# Reading a minibinder interface on a truncated hemoglobin

The target, a group II truncated hemoglobin from Emcibacter: MTNPATKDNNSNARTPAKPPAKTPYDMLGGDEGVRRLCKAFYRIMDTSDQTRELRALHGEDLSDIEELLGDYLTTWLGGPRIWIEKKGGMCLTGAHAPFKIGPKARDQWLYCMDEALRDIEAPKELQVILKAPLIGIANMIMNSDED

The starting design, a minibinder of 78 residues: GEKEKRKLFNFLFFNPIVILAVEEIKENGLELSDEEIVELLKKKLKIVVKLEGVSEEEMMKAFEENEDYVVDKVREWL

Backbone model:
Amino acid sequence: MTNPATKDNNSNARTPAKPPAKTPYDMLGGDEGVRRLCKAFYRIMDTSDQTRELRALHGEDLSDIEELLGDYLTTWLGGPRIWIEKKGGMCLTGAHAPFKIGPKARDQWLYCMDEALRDIEAPKELQVILKAPLIGIANMIMNSDED
Amino acid sequence: GEKEKRKLFNFLFFNPIVILAVEEIKENGLELSDEEIVELLKKKLKIVVKLEGVSEEEMMKAFEENEDYVVDKVREWL
């Protein structure tokens, strides 16, 4: 007797990756929640002594980049796919190609995101679940092994 | 439950590589087989998991167990 029952058979442990019943976008509060998160993110980046290197990579007006972050987060978290649908062809890595994004800036980005999630009082379950995926996103924007 | 938490984690981890793959395919006008899409996704996955705190072996295994689904998502998003 072998175990031909594979991970592809009808069992809850072998279900392929399917969308969750409630998306992180829904858990954050939809468009309003994403907007609040992005506003907090850039306020923290703009005002914290702990984020000087990251801040220095940005121009004086943060409103365009704030909207871009909102579009990306909306798409990533399971909202409307506005990042994919926008004309212009800017990919996440291409948007950061003119800048040297090393480990220090990456860590400061993560700091801003962690603090912003806390500031808007995102559900703690969501903060925990986002931790590792946010590191993955930060790695995608990092383009230098050195500061 | 645990199954729903696993779905949520996979969703959050796979969506960024799907976005990157779709962007590259659209921007360059690529026409890829399913196997070529799998290889593109694996390349993007390695970028995502290159730092401590995220196991490349665990994420690659999760991806390989869900290849058809992730490829289907790429095609849906194109």

The site is largely nonpolar. On the target, it spans a proline-rich stretch around Pro20 and Pro24, a central region from Tyr72 to Ile84, and a helical face bearing Ile129, Pro133 and Met140. The starting binder lays its first helix across all three. Its second helix meets the target near Met140, and its third near Ala17 and Arg81.

All structures and binding outcomes here are computed predictions, not measurements. Each mutant is built from and compared with the current lead, initially the starting design, and its replacements are kept only if predicted binding improves. Replacements always refer to the binder.

## The first helix and the surface around target Trp76

Predicted binding for the L12F/P16I mutant is weaker than for the current lead. In the binder's first helix, Leu12 nestles among target Pro24, Trp76, Ile129, Leu130 and Pro133, and phenylalanine keeps these while adding Leu77 and Leu126. Isoleucine in place of binder Pro16 trades target Ile137 for Tyr72, and binder Val48 loses target Gly136 and Met140. The extra bulk may disturb neighboring packing, though either replacement could be responsible.

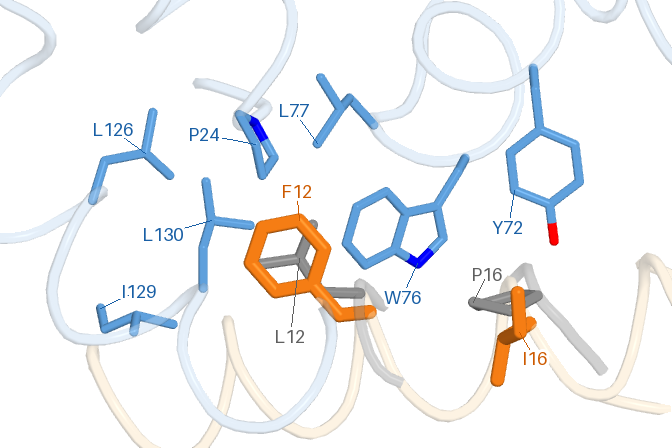
L12F/P16I, with old side chains in gray, new ones in orange, and target residues including Pro24, Tyr72 and Trp76 in blue. Each close-up shows one of several predicted models, with close polar atoms joined by dashes; only those that persist from model to model count as bonds in the text.

The binder with I19F/K26F is modelled as a far weaker hit than the current lead. Binder Ile19 lies against target Tyr72, Thr75, Trp76 and Ile84. Phenylalanine there loses Ile84, and position 26 gives up its faint contact with the same residue. Binder Glu23 also loses its hydrogen bond to target Trp83, suggesting that this end of the helix seats poorly with both rings present.

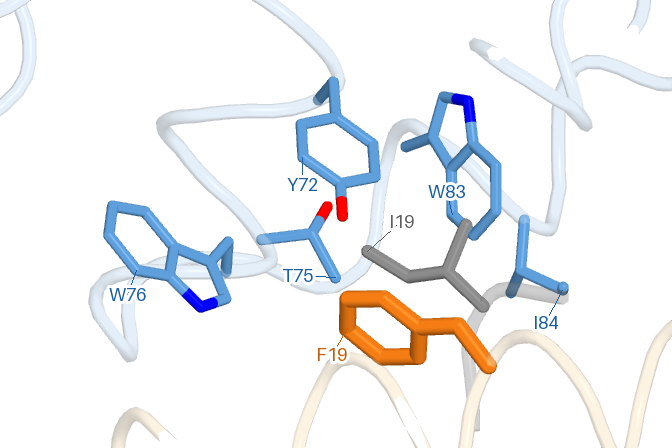
I19F beside target Tyr72, Thr75, Trp76, Trp83 and Ile84.

With F11A/L51A, computed binding appears diminished. Binder Phe11 covers target Pro20, Pro24, Leu77 and Gly78, and alanine holds none of them. In the second helix, position 51 swaps a glancing contact with target Asn139 for packing against Ile135. Aromatic rings sit well against proline, so losing Phe11 is a plausible cost, although the pair does not isolate it.

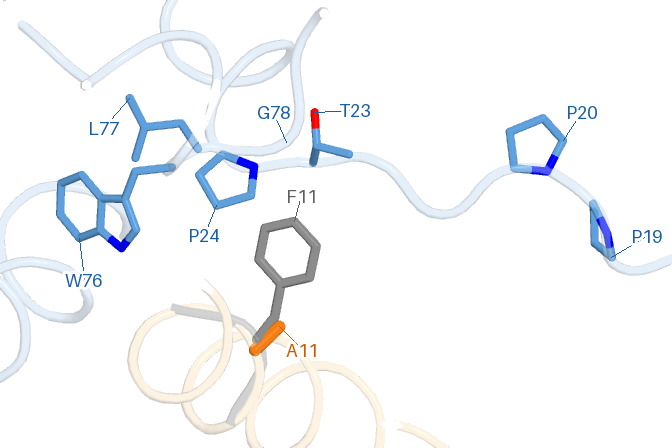
F11A with target Pro20, Pro24, Leu77 and Gly78.

The predicted binding outlook for F14N is strongly negative. Binder Phe14 has no lasting target contact, whereas asparagine forms a hydrogen bond to the backbone of target Lys18. However, the binder shifts, and its Phe11 loses target Pro20 and Gly78. The original ring may support the binder's own fold, a role that a new hydrogen bond would not replace.

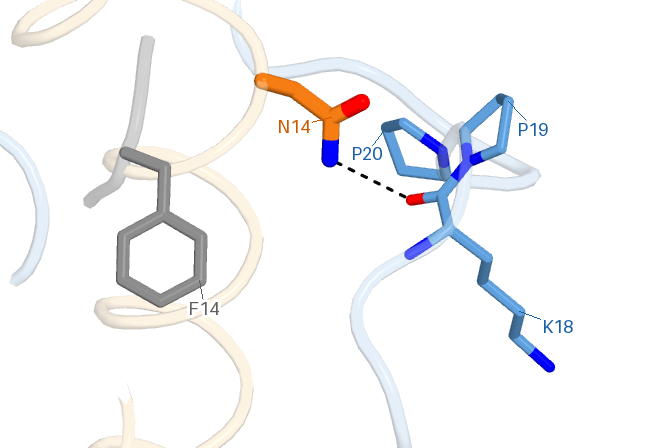
F14N near target Lys18, Pro19 and Pro20, with the old binder overlaid on the new pose.

Modelled binding strength for F11R/Y69P seems lower than for the current lead. Arginine at binder position 11 only brushes target Thr23, abandoning the patch that phenylalanine covers. In the third helix, replacing Tyr69 removes a contact with target Ala17 and introduces proline, which tends to disrupt helices. Either replacement could hurt, but the result again fits a preference for a ring at position 11.

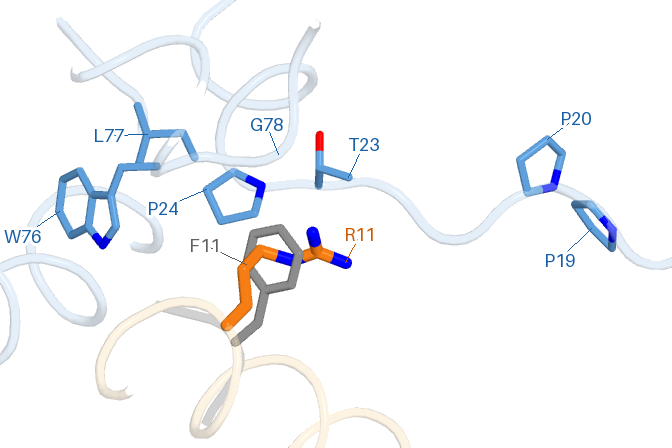
F11R alongside target Pro20, Thr23, Pro24 and Leu77.

## The flanks at target Met140, Pro133 and Trp83

The binder with I47D is predicted to be a weaker hit than the current lead. Ile47, in the binder's second helix, rests against target Met140, and aspartate loses that contact. A short, charged side chain is a poor partner for methionine and is costly to shield from water, which probably explains the decline.

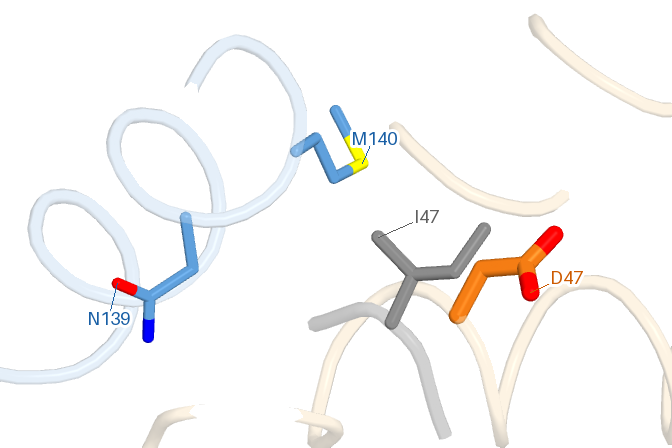
I47D near target Asn139 and Met140.

In the presence of E4K/I19V, predicted binding drops sharply. In the current lead, binder Glu4 touches target Pro20 and hydrogen-bonds to the backbone of target Ala21, while binder Ile19 sits beside target Trp76. The mutant cannot be placed reliably, so its contacts are unknown. Reversing a charge and shortening a nonpolar side chain might loosen the first helix at separate points, but their effects cannot be untangled.

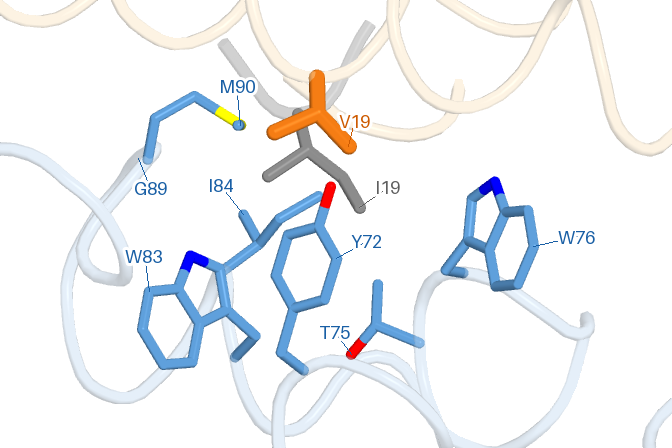
I19V with target Tyr72, Thr75, Trp76 and Ile84.

For E23D/V48R, the computed binding outlook is negative. Binder Glu23 hydrogen-bonds to target Trp83 and lies against Cys91, whereas the shorter aspartate merely grazes Trp83 and nearby residues. Arginine at binder position 48 keeps target Gly136 and bonds to the backbone of Pro133, but loses Met140. Reduced reach, lost nonpolar packing or both may outweigh the new bond.

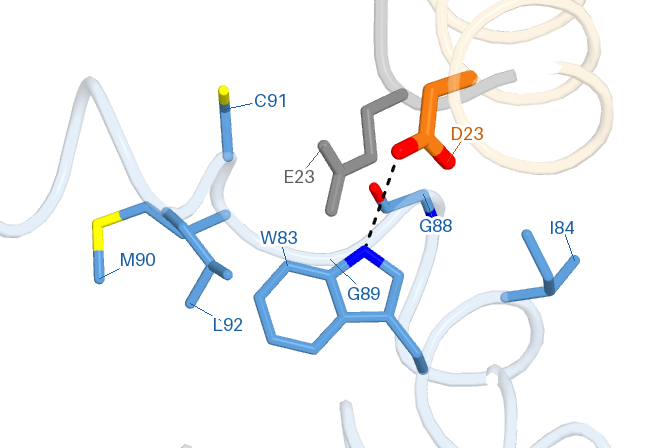
E23D beside target Trp83, Ile84, Gly88, Gly89 and Cys91.

Expected binding strength for F9L is far lower than for the current lead. Phe9, in the binder's first helix, rests on target Pro133. With leucine, no dependable arrangement of the complex emerges. Since both side chains are hydrophobic, the size or flat face of the ring seems to matter.

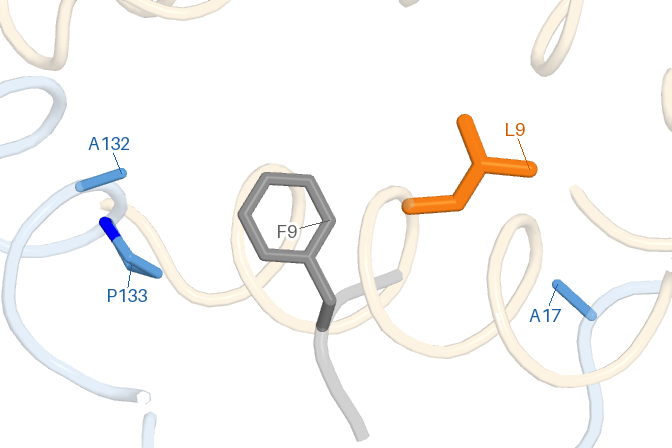
F9L overlaid on the earlier design's pose, near target Ala17, Ala132 and Pro133.

The binder with K3H/L20Q is modelled as a comparable hit to the current lead, and neither replacement is kept. Binder position 3 has no stable target contact before or after. At position 20, glutamine meets target Met140 as leucine does, perhaps because its methylene groups supply enough nonpolar surface.

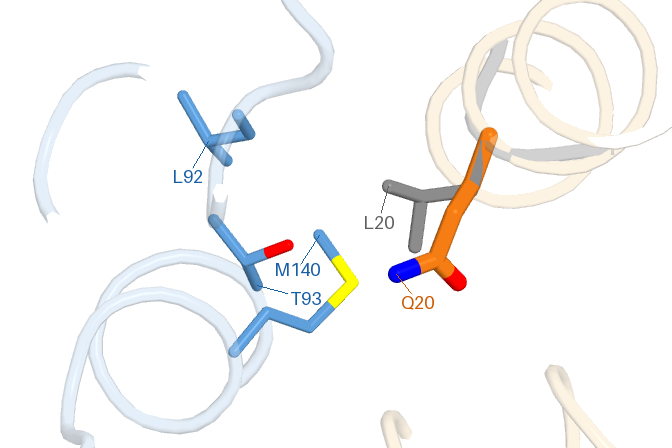
L20Q with target Leu92, Thr93 and Met140.

With E23Q, predicted binding appears greatly diminished. Glutamine has about the reach of binder Glu23, which meets target Trp83 and Cyc91, yet the mutant has no trustworthy placement. A charged carboxylate may accept the hydrogen bond from tryptophan better than a neutral amide does. Alongside the aspartate mutant, this suggests that both charge and length count.

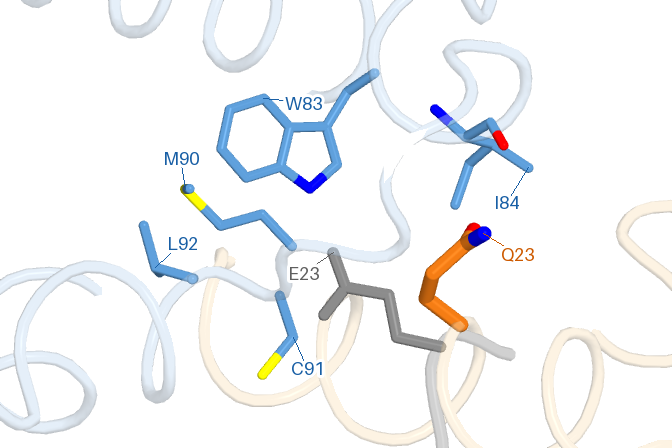
E23Q superimposed on the earlier design's pose, beside target Trp83, Ile84 and Cys91.

## The third helix and the target's N-terminal loop

The modelled binding outlook for E57K is positive, and this mutant becomes the current lead. Neither glutamate nor lysine at this third-helix position holds a target contact. Elsewhere, binder Lys7, Leu8 and Lys26 gain target Pro20, Met27 and Ile84, respectively, while some packing against target Pro133, Gly136 and Ile137 disappears. These mixed changes do not clearly explain the gain, which may be an indirect effect of charge.

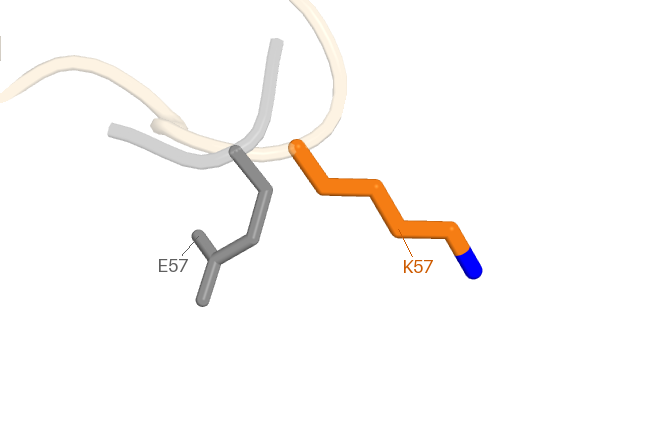
E57K, with no target residue near enough to be drawn.

Predicted binding for D68N/Y69F is far weaker than for the current lead, which now carries E57K. Binder Asp68 contacts target Arg14, and asparagine does not. Phenylalanine at position 69 retains target Ala17, but the binder shifts, and its Asp34 forms a salt bridge with target Arg14. Removing the charge at 68 is a plausible cause, though the missing tyrosine hydroxyl could contribute.

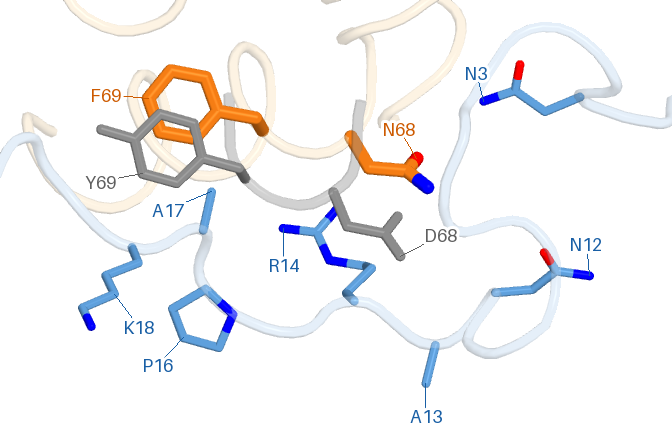
D68N/Y69F near target Arg14, Pro16, Ala17 and Lys18.

The binder with Y69E is expected to be a weaker hit than the current lead. Glutamate loses the contact that binder Tyr69 makes with target Ala17. The binder also moves, and its Glu4 and Lys7 leave target Pro20. The broad tyrosine ring may help position this target loop in a way that a flexible acid cannot.

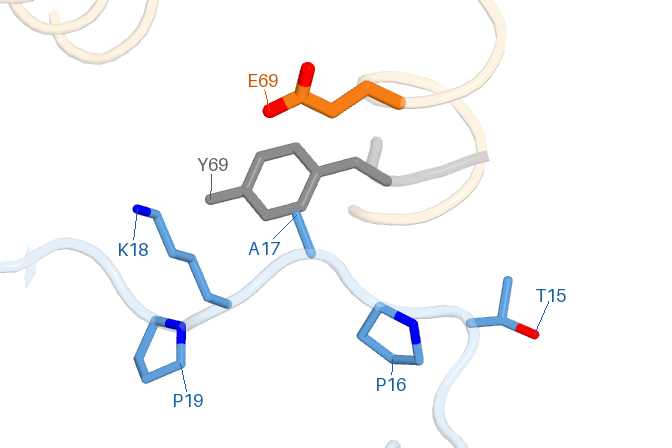
Y69E along the target loop from Thr15 to Pro19.

In the presence of D68L, computed binding falls steeply. Leucine loses the contact with target Arg14, the pose changes, and binder Glu4 and Lys7 again part from target Pro20. This single replacement isolates position 68, and both neutral side chains tried there fit the idea that its negative charge helps hold the arginine.

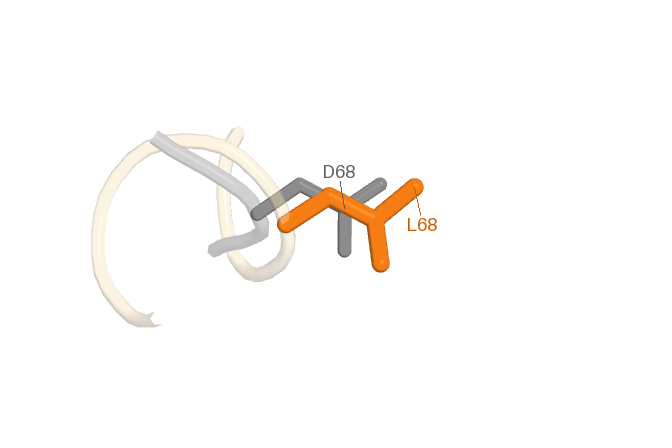
D68L, with the old binder overlaid on the new pose and no target residue close enough to draw.

## The first helix between target Trp76 and Ile84

The predicted binding outlook for P16L/K26R is positive, so both replacements join E57K in the current lead. Binder Pro16 leans on target Trp76, whereas leucine only skims Tyr72, Trp76 and Met140. Binder Lys26 lies against target Ile84, and arginine hydrogen-bonds to that residue's backbone.

Further along the interface, binder Lys5, Phe9 and Leu12 gain target Glu125, Pro133 and Leu77, respectively, while binder Glu4 and Lys7 release target Pro20. Removing proline may relax the helix, and arginine may secure its end, but neither can be credited alone.

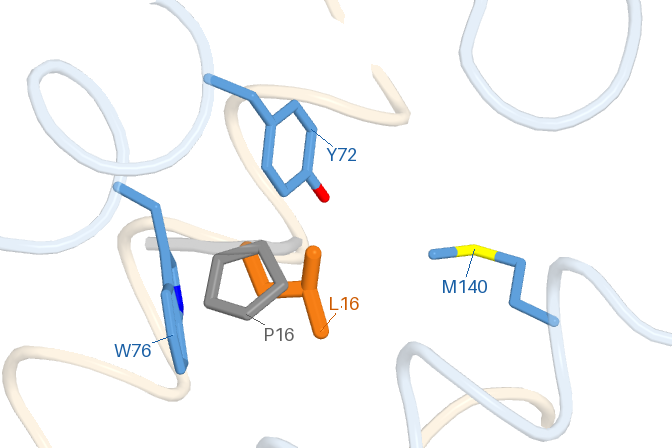
P16L beside target Tyr72, Trp76 and Met140.

Modelled binding strength for R26N seems level with the current lead, so arginine stays. The shorter asparagine loses the hydrogen bond to target Ile84 and finds no other regular partner. That bond therefore appears dispensable, which points toward binder Leu16 as the likelier source of the preceding gain.

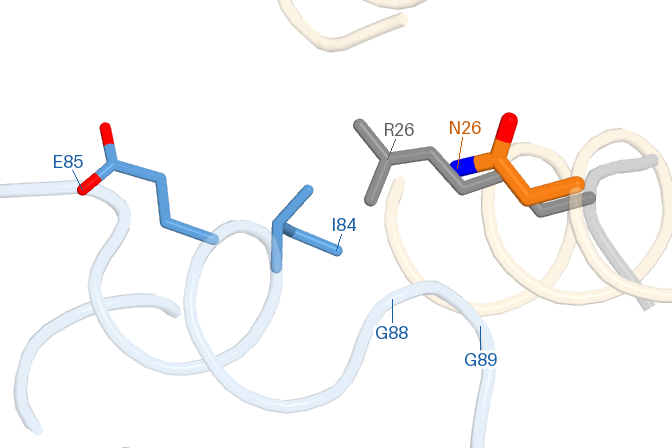
R26N near target Ile84, Glu85, Gly88 and Gly89.

## The whole interface

The best design carries P16L/K26R/E57K and is predicted to bind far better than the start, with a confidently modelled interface.

Its sequence is: GEKEKRKLFNFLFFNLIVILAVEEIRENGLELSDEEIVELLKKKLKIVVKLEGVSEKEMMKAFEENEDYVVDKVREWL

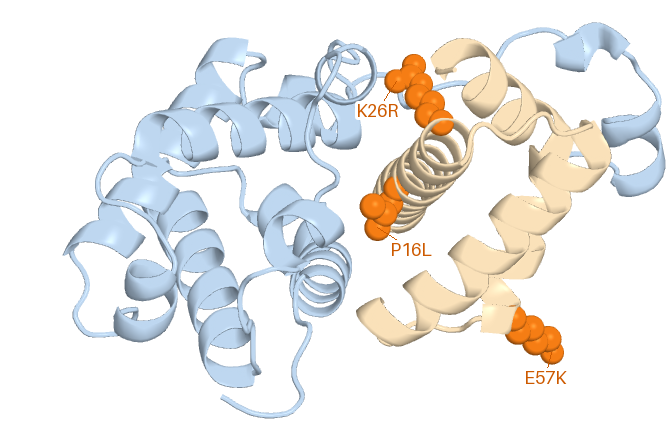
The final complex, with the target in pale blue, the binder in pale orange and the P16L/K26R/E57K side chains as orange spheres.

For this target, the predictions favor a helix with a closely fitted nonpolar face. Binder Leu8 and Phe11 cover target Pro20 and Pro24, binder Phe9 meets target Pro133, and binder Leu12 and Ile19 flank target Trp76. The case for an aromatic ring is clearest at position 9. The preferences for phenylalanine at 11, leucine at 12 and isoleucine at 19 rest on paired replacements, as does that for leucine over proline or isoleucine at 16.

Among polar contacts, the predictions favor binder Glu23 reaching target Trp83. Binder Asn15 bonds to the backbone of target Trp76 and binder Glu76 pairs with target Arg81, although neither is tested. The supporting helices do best with nonpolar Ile47, acidic Asp68 and aromatic Tyr69. Binder Phe14 and Lys57 are favored even without direct contacts, while positions 3, 20 and 26 tolerate some polar alternatives.

The changes to avoid, by these predictions, are removing the first helix's aromatic rings, neutralizing binder Glu23 or Asp68, and placing an acid at position 47 beside target Met140. Added bulk or an extra hydrogen bond is no guarantee of better predicted binding, especially when existing packing is lost in exchange.